User: A tryptophan on a strand, alongside helices rich in charged residues, marks this site on the HTH TFE/IIEalpha-type domain of transcription factor E from Haloarcula marismortui.

The target is: EDPVIQKYLHELVGPKGMPVAAAPPDGEVTDEELAEELGLELNDVRRALFILYENDLATYRRLRDEDSGWLTYLWTFQYEKIP

The starting binder, a nanobody, is: ELQLVESGGGLVQAGGSLTVSCAASGFTSDFAASGWSRQAPGKERELVAGIDWLGRPFYADTVKGRFTISRDNAKNTLYLQMNSLKPEDTAMYYCAREYLPDVPGSKRTFYWGQGTQVTVSG

Here is the predicted structure of the unmutated complex.
């Protein structure tokens, strides 16, 4: 990936968030899938996703989880919006 | 020790209002959803209202417009204001909160309180 983009992402999400930001999956992914794949704590993944979301670099759609009755979020990265 | 303690339940006439509270202790995560479920006798527990981990409230269709969820972070307390109550709102109301283990790769779990009874007569 472009070194300027990598520096920008690092400044946004910090070193703990960079594993999340540096290798986005091609499609939709849950926060738990990211935490498992990257070997990260879920809270750290959520912090990074929140920062990306606040900067229009990620978006989500909500689904109801049939087992818990609570919501599950499917994330999509939108790096085409980086200037 | 993680604890969720509900309070504020009681008997109320149809059309009335009631606020239930949930005091949380021992939780350390900043990004955890919390909310309320209810269970009437002979029925499955159903999600009523919540605040997702991004801070956005959501409601079941059956209570939308009548119930309002809110949170006081300084007191670690979740509130459910219930207006225009109907007899079918009678249920045990349970507070729930996500727990995010501080173990890499782990999945979320949920903690539940013991519940507070809301009975709507009328």
């Amino acid at each position: 990936e472009d070194p300027v983009i990598q520096k920008y992402l690092h400044e946004l999400v910090g070193p703990k968030g960079m594993p999340v930001a540096a290798a986005p999956p091609d499609g939709e992914v849950t926060d738990e899938e990211l935490a498992e794949e990257l070997g990260l704590e879920l809270n750290d993944v959520r912090r990074a996703l929140f920062i990306l979301y606040e900067n229009d670099l990620a978006t989500y759609r909500r689904l109801r989880d049939e087992d818990s009755g609570w919501l599950t979020y499917l994330w999509t990265f939108q790096y085409e919006k980086i200037p | 020790e993680l604890q969720l303690v509900e309070s504020g339940g009681g008997l109320v006439q149809a059309g009335g209002s009631l606020t239930v509270s949930c005091a949380a202790s021992g939780f350390t995560s900043d990004f955890a959803a919390s909310g309320w479920s209810r269970q009437a006798p002979g029925k499955e527990r159903e999600l009523v209202a919540g605040i997702d981990w991004l801070g956005r409230p959501f409601y079941a269709d059956t209570v939308k417009g009548r119930f309002t969820i809110s949170r006081d972070n300084a007191k670690n307390t979740l509130y459910l204001q219930m207006n225009s109550l109907k007899p079918e709102d009678t249920a045990m109301y349970y507070c729930a909160r996500e727990y995010l283990p501080d173990v890499p790769g782990s999945k979320r779990t949920f903690y539940w309180g013991q519940g507070t009874q809301v009975t709507v007569s009328g």

How do they meet?

Expert: The structures are computed, so every effect on binding is a prediction, not a measurement. With each chain numbered sequentially, that tryptophan is the target's Trp70, which lies against binder Ala33, Leu47, Ala96 and Phe110. The binder's CDR2 loop covers the target's aromatic patch of Phe50, Tyr53, Tyr60, Tyr73 and Trp75. Binder Asp52 and Glu98 form salt bridges with target Arg62 and Arg46, respectively.

User: Binder Arg56 hydrogen-bonds to target Tyr53 and Tyr60, and binder Phe58 rests on target Leu71. With asparagine in place of Arg56 and tyrosine in place of Phe58, is binding tightened or loosened?

Expert: Seemingly neither, in the prediction, so the starting design stays. Asn56 keeps only the bond to target Tyr60, and Tyr58 still meets Leu71, suggesting that the arginine's contact with Tyr53 is dispensable.

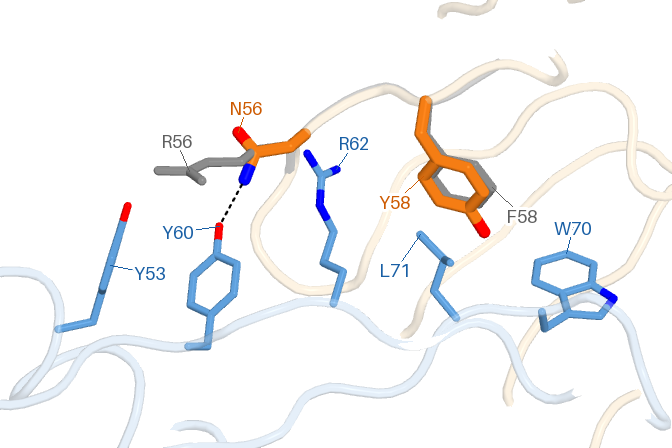
Asparagine in place of Arg56 and tyrosine in place of Phe58, with old side chains gray, new ones orange, and target residues, including Tyr53, Tyr60 and Leu71, blue. Each close-up shows one of several predicted models, with close polar atoms joined by dashes; a bond that most other predictions lack is treated as absent in the text.

User: Binder Gly35 grazes target Trp70, while binder Trp53 lies against target Arg46, Tyr73 and Trp75. Does methionine in place of Gly35, with phenylalanine in place of Trp53, improve binding?

Expert: Yes, predicted binding improves, making this the best design so far. Met35 reaches target Gly69 and Trp70, plausibly filling a gap. Phe53 keeps the old ring's partners and adds a backbone hydrogen bond to Tyr73. Either mutation could be responsible.

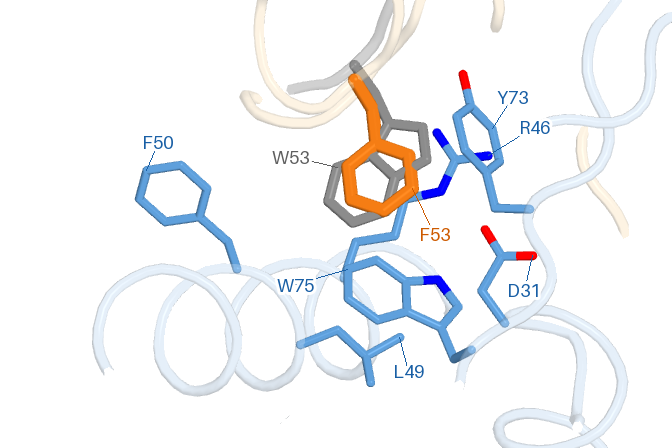
Phenylalanine in place of Trp53, near target Arg46, Tyr73 and Trp75.

User: Beside Phe53, binder Leu54 touches target Phe50, Tyr60 and Trp75. Predict how affinity shifts with arginine in place of Phe53 and glutamine in place of Leu54.

Expert: Downward; predicted affinity drops sharply, and no reliable pose emerges. Two polar side chains probably suit the aromatic patch poorly.

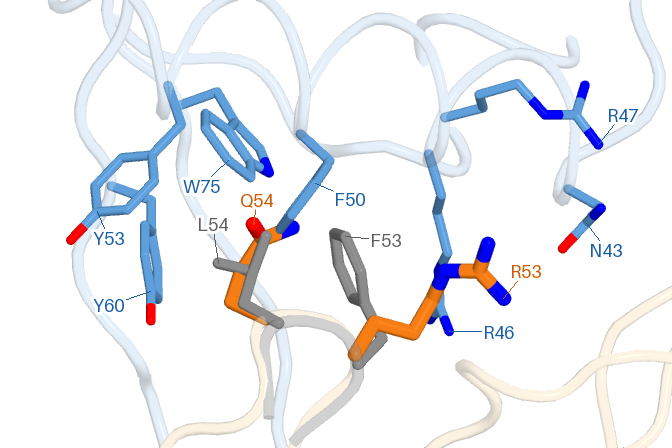
Arginine in place of Phe53 and glutamine in place of Leu54, overlaid on the earlier pose near target Arg46, Phe50 and Trp75.

User: Binder Asp52 pairs with target Arg62, hydrogen-bonds to Tyr60 and touches Tyr73. Binder Gly105 shares a backbone hydrogen bond with target Leu40. Would tyrosine in place of Asp52 and alanine in place of Gly105 make a stronger or weaker candidate?

Expert: Much weaker, it seems from the modelling, which yields no dependable complex. Losing the salt bridge is a plausible cause, though the alanine may contribute.

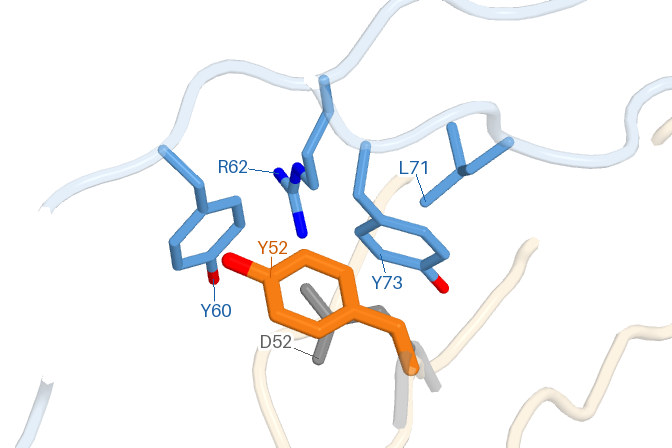
Tyrosine in place of Asp52, overlaid on the earlier pose near target Tyr60, Arg62 and Tyr73.

User: Binder Leu54 sits on the aromatic patch, and binder Asp102 lies near the like-charged target Glu41. Classify phenylalanine in place of Leu54, with glycine in place of Asp102, as affinity-enhancing, affinity-reducing or neutral.

Expert: Affinity-reducing, as computed. Phe54 adds contact with target Tyr53, but binder Asp52 and Phe53 lose their hydrogen bonds to target Tyr60 and Tyr73. The larger ring may displace its neighbours, although the glycine's effect cannot be separated.

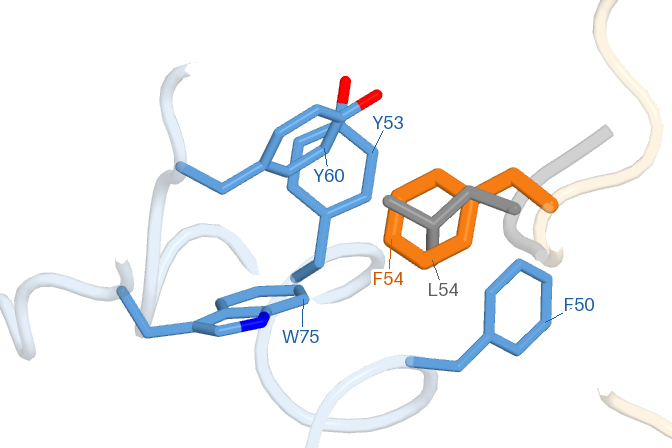
Phenylalanine in place of Leu54, among target Phe50, Tyr53, Tyr60 and Trp75.

User: Binder Ser29 skims target Asn43, and binder Phe53 meets target Arg46, Tyr73 and Trp75. With glycine in place of Ser29 and arginine in place of Phe53, would you call the result a stronger or weaker binder?

Expert: Far weaker in the prediction, with no trustworthy pose. Both variants carrying Arg53 fare badly, perhaps because it brings positive charge beside target Arg46.

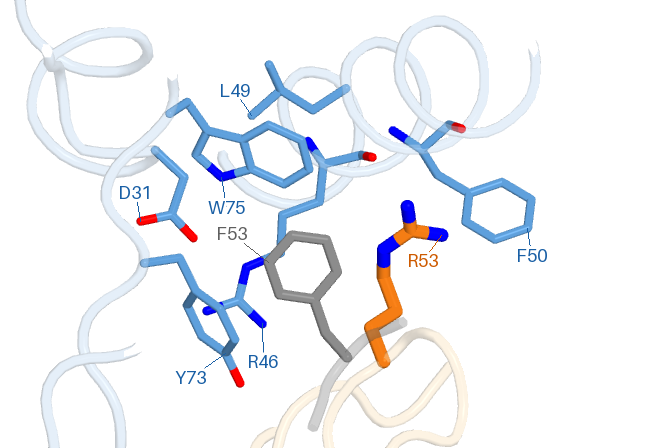
Arginine in place of Phe53, overlaid on the earlier pose near target Arg46, Tyr73 and Trp75.

User: Binder Phe31 lies along target Asn43, Arg46, Arg47 and Phe50, its backbone bonding to the first two. With aspartate in place of Phe31, and tryptophan in place of Leu54 on the aromatic patch, is binding tightened or loosened?

Expert: Greatly loosened, by the look of the prediction, which cannot place the binder with confidence. Lost packing at position 31, crowding at 54, or both could explain it.

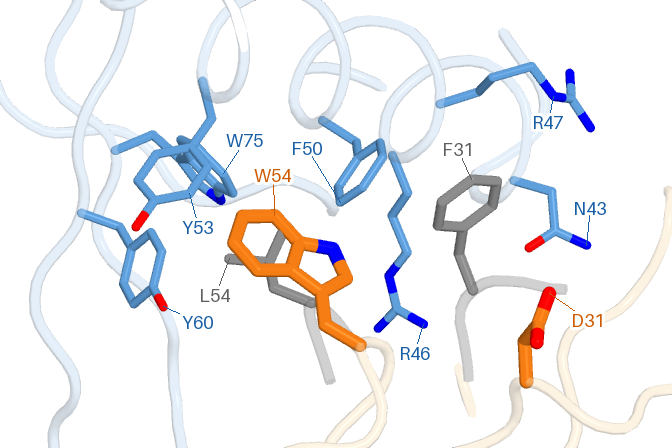
Aspartate in place of Phe31 and tryptophan in place of Leu54, near target Arg46, Arg47, Phe50 and Tyr60.

User: Does threonine in place of Phe53 alone, where the binder's ring meets target Arg46, Tyr73 and Trp75, improve binding?

Expert: No, it makes predicted binding far worse and leaves the pose uncertain. Tryptophan and phenylalanine both fit here, so this pocket probably needs a broad aromatic face.

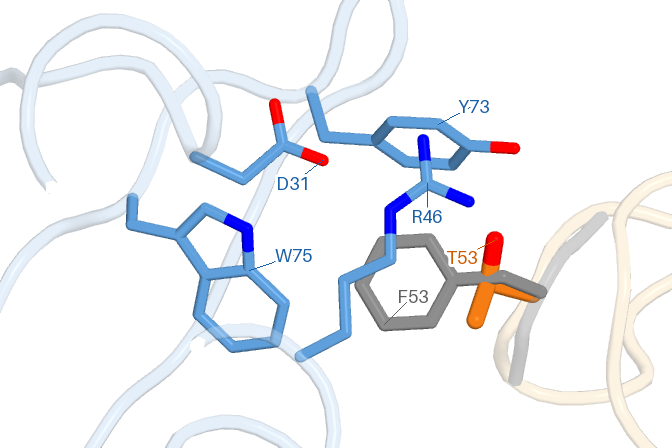
Threonine in place of Phe53, overlaid on the earlier pose near target Arg46, Tyr73 and Trp75.

User: Binder Asp52 pairs with target Arg62, and binder Phe110 touches target Trp70. Which way does affinity move with arginine in place of Asp52 and isoleucine in place of Phe110?

Expert: Downward; a large drop is expected. Ile110 still touches Trp70, but Arg52 puts a positive charge beside target Arg62, and binder Phe53 loses its backbone bond. Repulsion is the likelier cause, though it is not isolated.

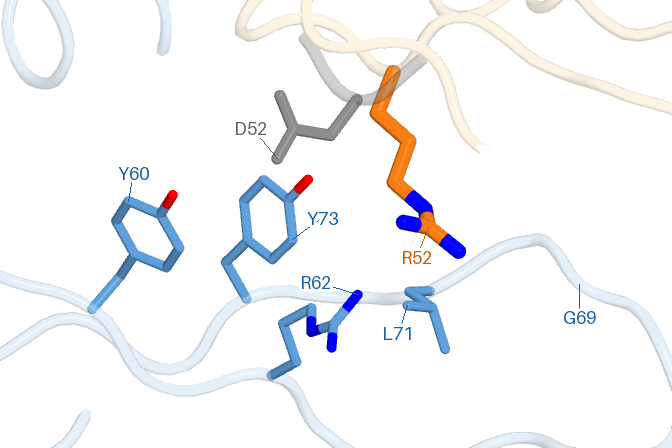
Arginine in place of Asp52, near target Arg62, Leu71 and Tyr73.

User: Binder Val103, in CDR3, only brushes target Glu41. Would a variant with glycine in place of Val103 be a stronger or weaker candidate?

Expert: Stronger, the prediction suggests, and it becomes the best design so far. Gly103 hardly meets target Leu40 and Glu41, while binder Leu54 gains contact with target Tyr53 and Tyr73, and CDR3 gives up some packing. Glycine may let the loop settle more easily; its own contacts do not explain the gain.

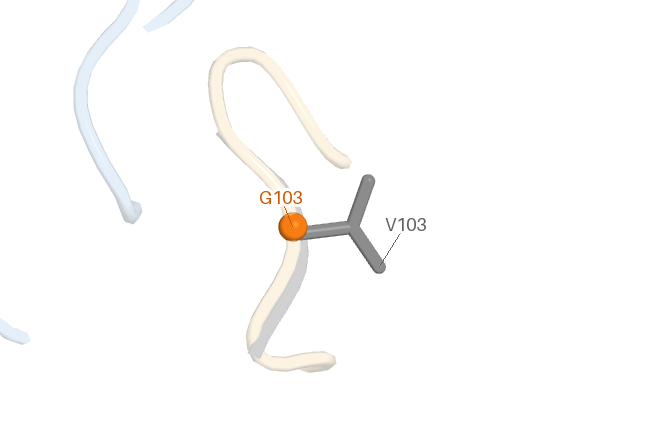
Glycine in place of Val103, with no target residue near enough to draw.

User: Binder Glu98 forms a salt bridge with target Arg46 and leans on Trp70. How would you classify glutamine in place of Glu98?

Expert: Strongly affinity-reducing, as modelled, with no settled pose. Glutamine is nearly the same size but neutral, which points to the charge as what matters.

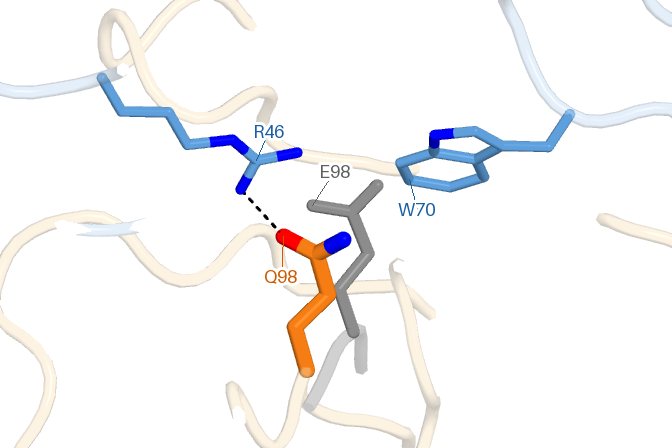
Glutamine in place of Glu98, near target Arg46 and Trp70.

User: With valine in place of Asp52, the binder's partner for target Arg62 and Tyr60, would you call the result stronger or weaker?

Expert: Much weaker, by prediction, and without a reliable pose. Valine's side chain offers neither a salt bridge nor a hydrogen bond, which probably accounts for it.

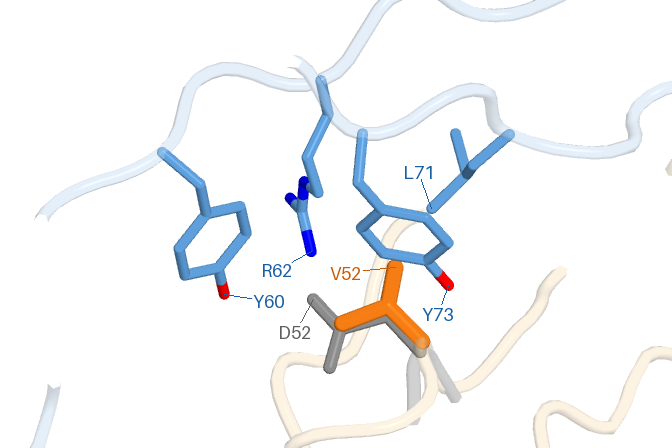
Valine in place of Asp52, overlaid on the earlier pose near target Tyr60 and Arg62.

User: Binder Ala32 scarcely reaches target Arg46. With serine in place of Ala32, is binding tightened or loosened?

Expert: Seemingly neither, as computed, so alanine stays. Serine makes the same marginal contact, and its hydroxyl apparently adds little.

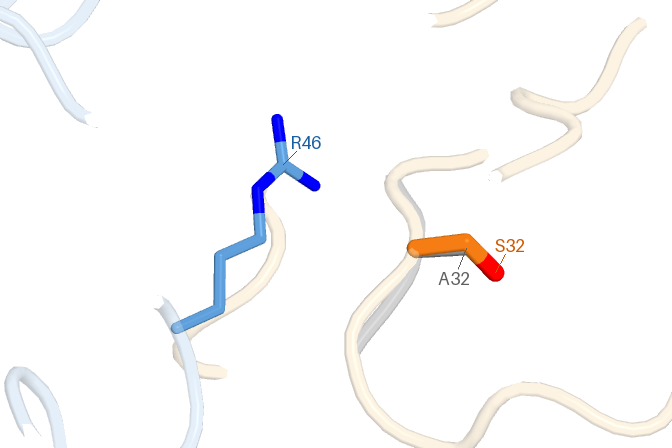
Serine in place of Ala32, near target Arg46.

User: Binder Ser29 now rests on target Asn43, and binder Met35 on target Gly69 and Trp70. Does threonine in place of Ser29, with glutamine in place of Met35, improve binding?

Expert: No, it makes predicted binding worse. Thr29 has no consistent contact, and Gln35 keeps Trp70 but loses Gly69. A polar amide may suit that surface less than methionine does, but either mutation could carry the cost.

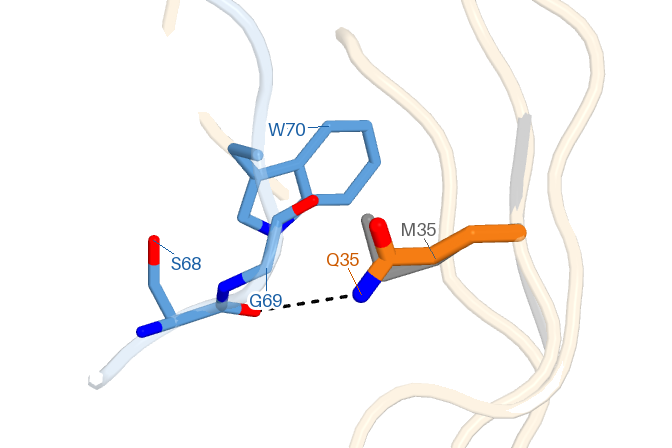
Glutamine in place of Met35, near target Ser68, Gly69 and Trp70.

User: Binder Ser106 lightly touches target Leu40 and Leu42. Predict the shift in affinity with asparagine in place of Ser106.

Expert: Neither direction; modelled affinity is about unchanged, and serine stays. Asn106 merely grazes Leu42, so this side chain appears peripheral.

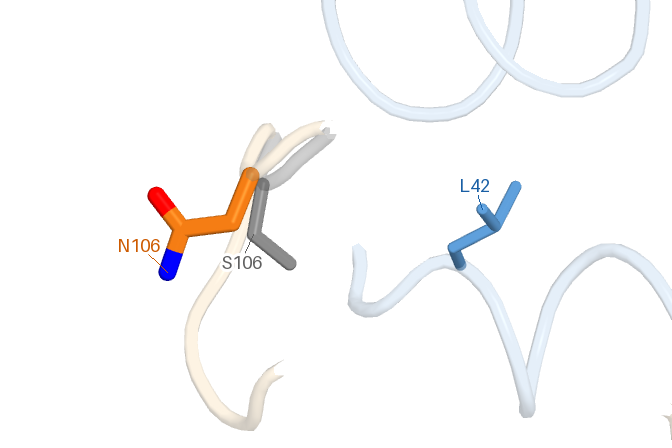
Asparagine in place of Ser106, near target Leu42.

User: Binder Asp102 remains near target Glu41, and binder Gly105 bonds to the backbone of target Leu40. Would serine in place of Asp102 and leucine in place of Gly105 make a stronger or weaker candidate?

Expert: Stronger, it seems from the prediction, and both mutations join the best design so far. Ser102 just brushes Glu41, while Leu105 trades the backbone bond for packing against target Glu36. Less repulsion, new packing or both may outweigh the losses, which include binder Lys107's salt bridge to Glu36.

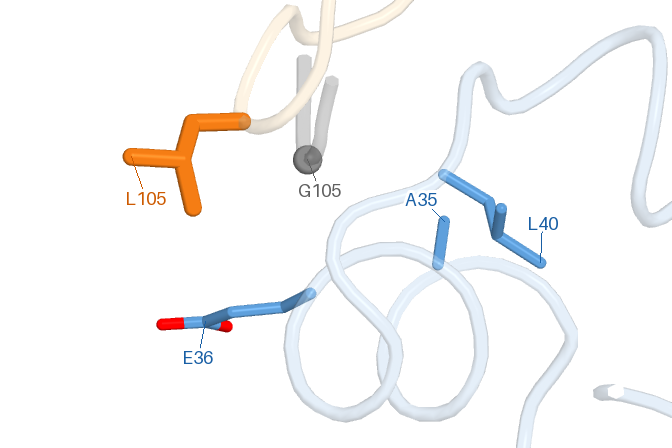
Leucine in place of Gly105, near target Ala35, Glu36 and Leu40.

User: Binder Asp52 still engages target Arg62, Tyr60 and Tyr73. Classify serine in place of Asp52 as enhancing, reducing or neutral.

Expert: Affinity-reducing, by a wide predicted margin, with no convincing pose. Even a small polar residue fails to substitute, which strengthens the case for a negative charge here.

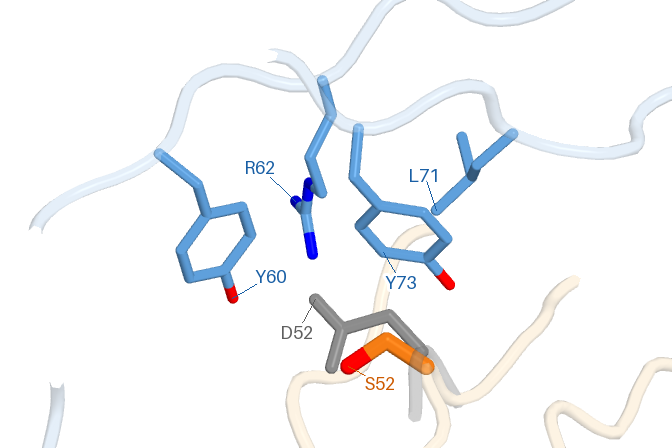
Serine in place of Asp52, overlaid on the earlier pose near target Tyr60, Arg62 and Tyr73.

User: Binder Asp30 makes only glancing contact with target Asn43. With asparagine in place of Asp30, would you call the binder stronger or weaker?

Expert: Far weaker, as computed. Asn30 is just as marginal, and binder Ser29 gains a hydrogen bond to Asn43. Binder Phe31 and Tyr59 lose backbone bonds to target Asn43 and Arg64, respectively, but the contacts do not readily explain so large a drop.

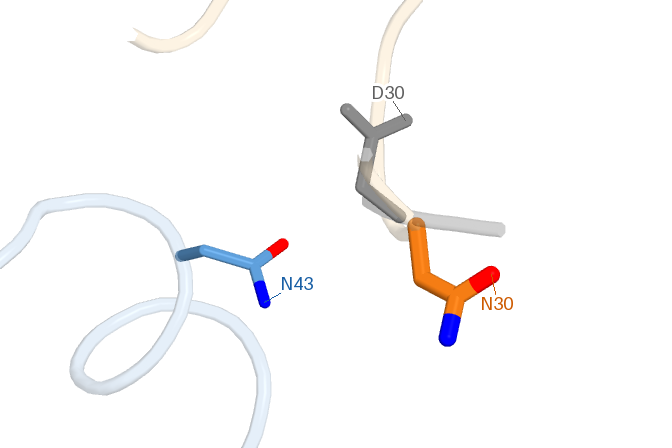
Asparagine in place of Asp30, near target Asn43.

User: Binder Met35 covers target Gly69 and Trp70. With glycine back in place of Met35, is binding tightened or loosened?

Expert: Greatly loosened, by the look of the model. Gly35 hardly reaches Trp70, and although binder Leu47 now touches that ring, binder Phe31, Leu54 and Arg56 each lose contact elsewhere. This reversal isolates methionine's contribution and supports the idea that it fills a gap.

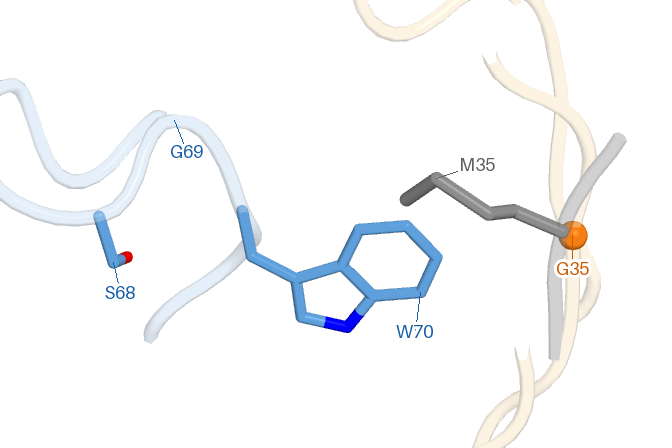
Glycine in place of Met35, near target Ser68, Gly69 and Trp70.

User: Which design is best overall, and what does this target want?

Expert: The best carries methionine in place of Gly35, phenylalanine in place of Trp53, serine in place of Asp102, glycine in place of Val103 and leucine in place of Gly105. Its predicted binding is far better than the starting design's, and its interface is modelled with confidence.

Its sequence is: ELQLVESGGGLVQAGGSLTVSCAASGFTSDFAASMWSRQAPGKERELVAGIDFLGRPFYADTVKGRFTISRDNAKNTLYLQMNSLKPEDTAMYYCAREYLPSGPLSKRTFYWGQGTQVTVSG

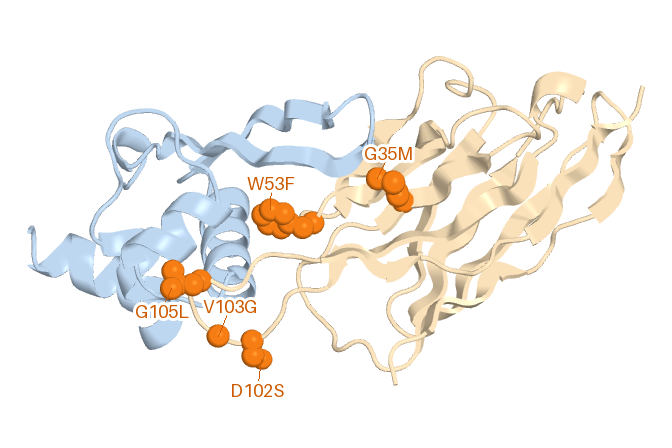
The whole final complex, with the target pale blue, the binder pale orange, and side chains that differ from the start as orange spheres.

The predictions favor acidic side chains at binder positions 52 and 98, facing target Arg62 and Arg46. They also favor an aromatic ring at 53, against target Arg46, Tyr73 and Trp75, and a long nonpolar methionine at 35, against target Trp70. Binder Phe31 and Leu54 look worth keeping for their packing, though each is changed only alongside another mutation. Binder Asp30 is favored for reasons that remain unclear.

In CDR3, the predictions prefer glycine at 103 and the pair Ser102 and Leu105 beside the target's acidic Glu36 and Glu41. Binder positions 32, 56, 58 and 106 tolerate the substitutions tried. The changes to avoid are removing the negative charge at 30, 52 or 98, putting a small or positively charged residue at 53, emptying position 35 and, less certainly, enlarging Leu54.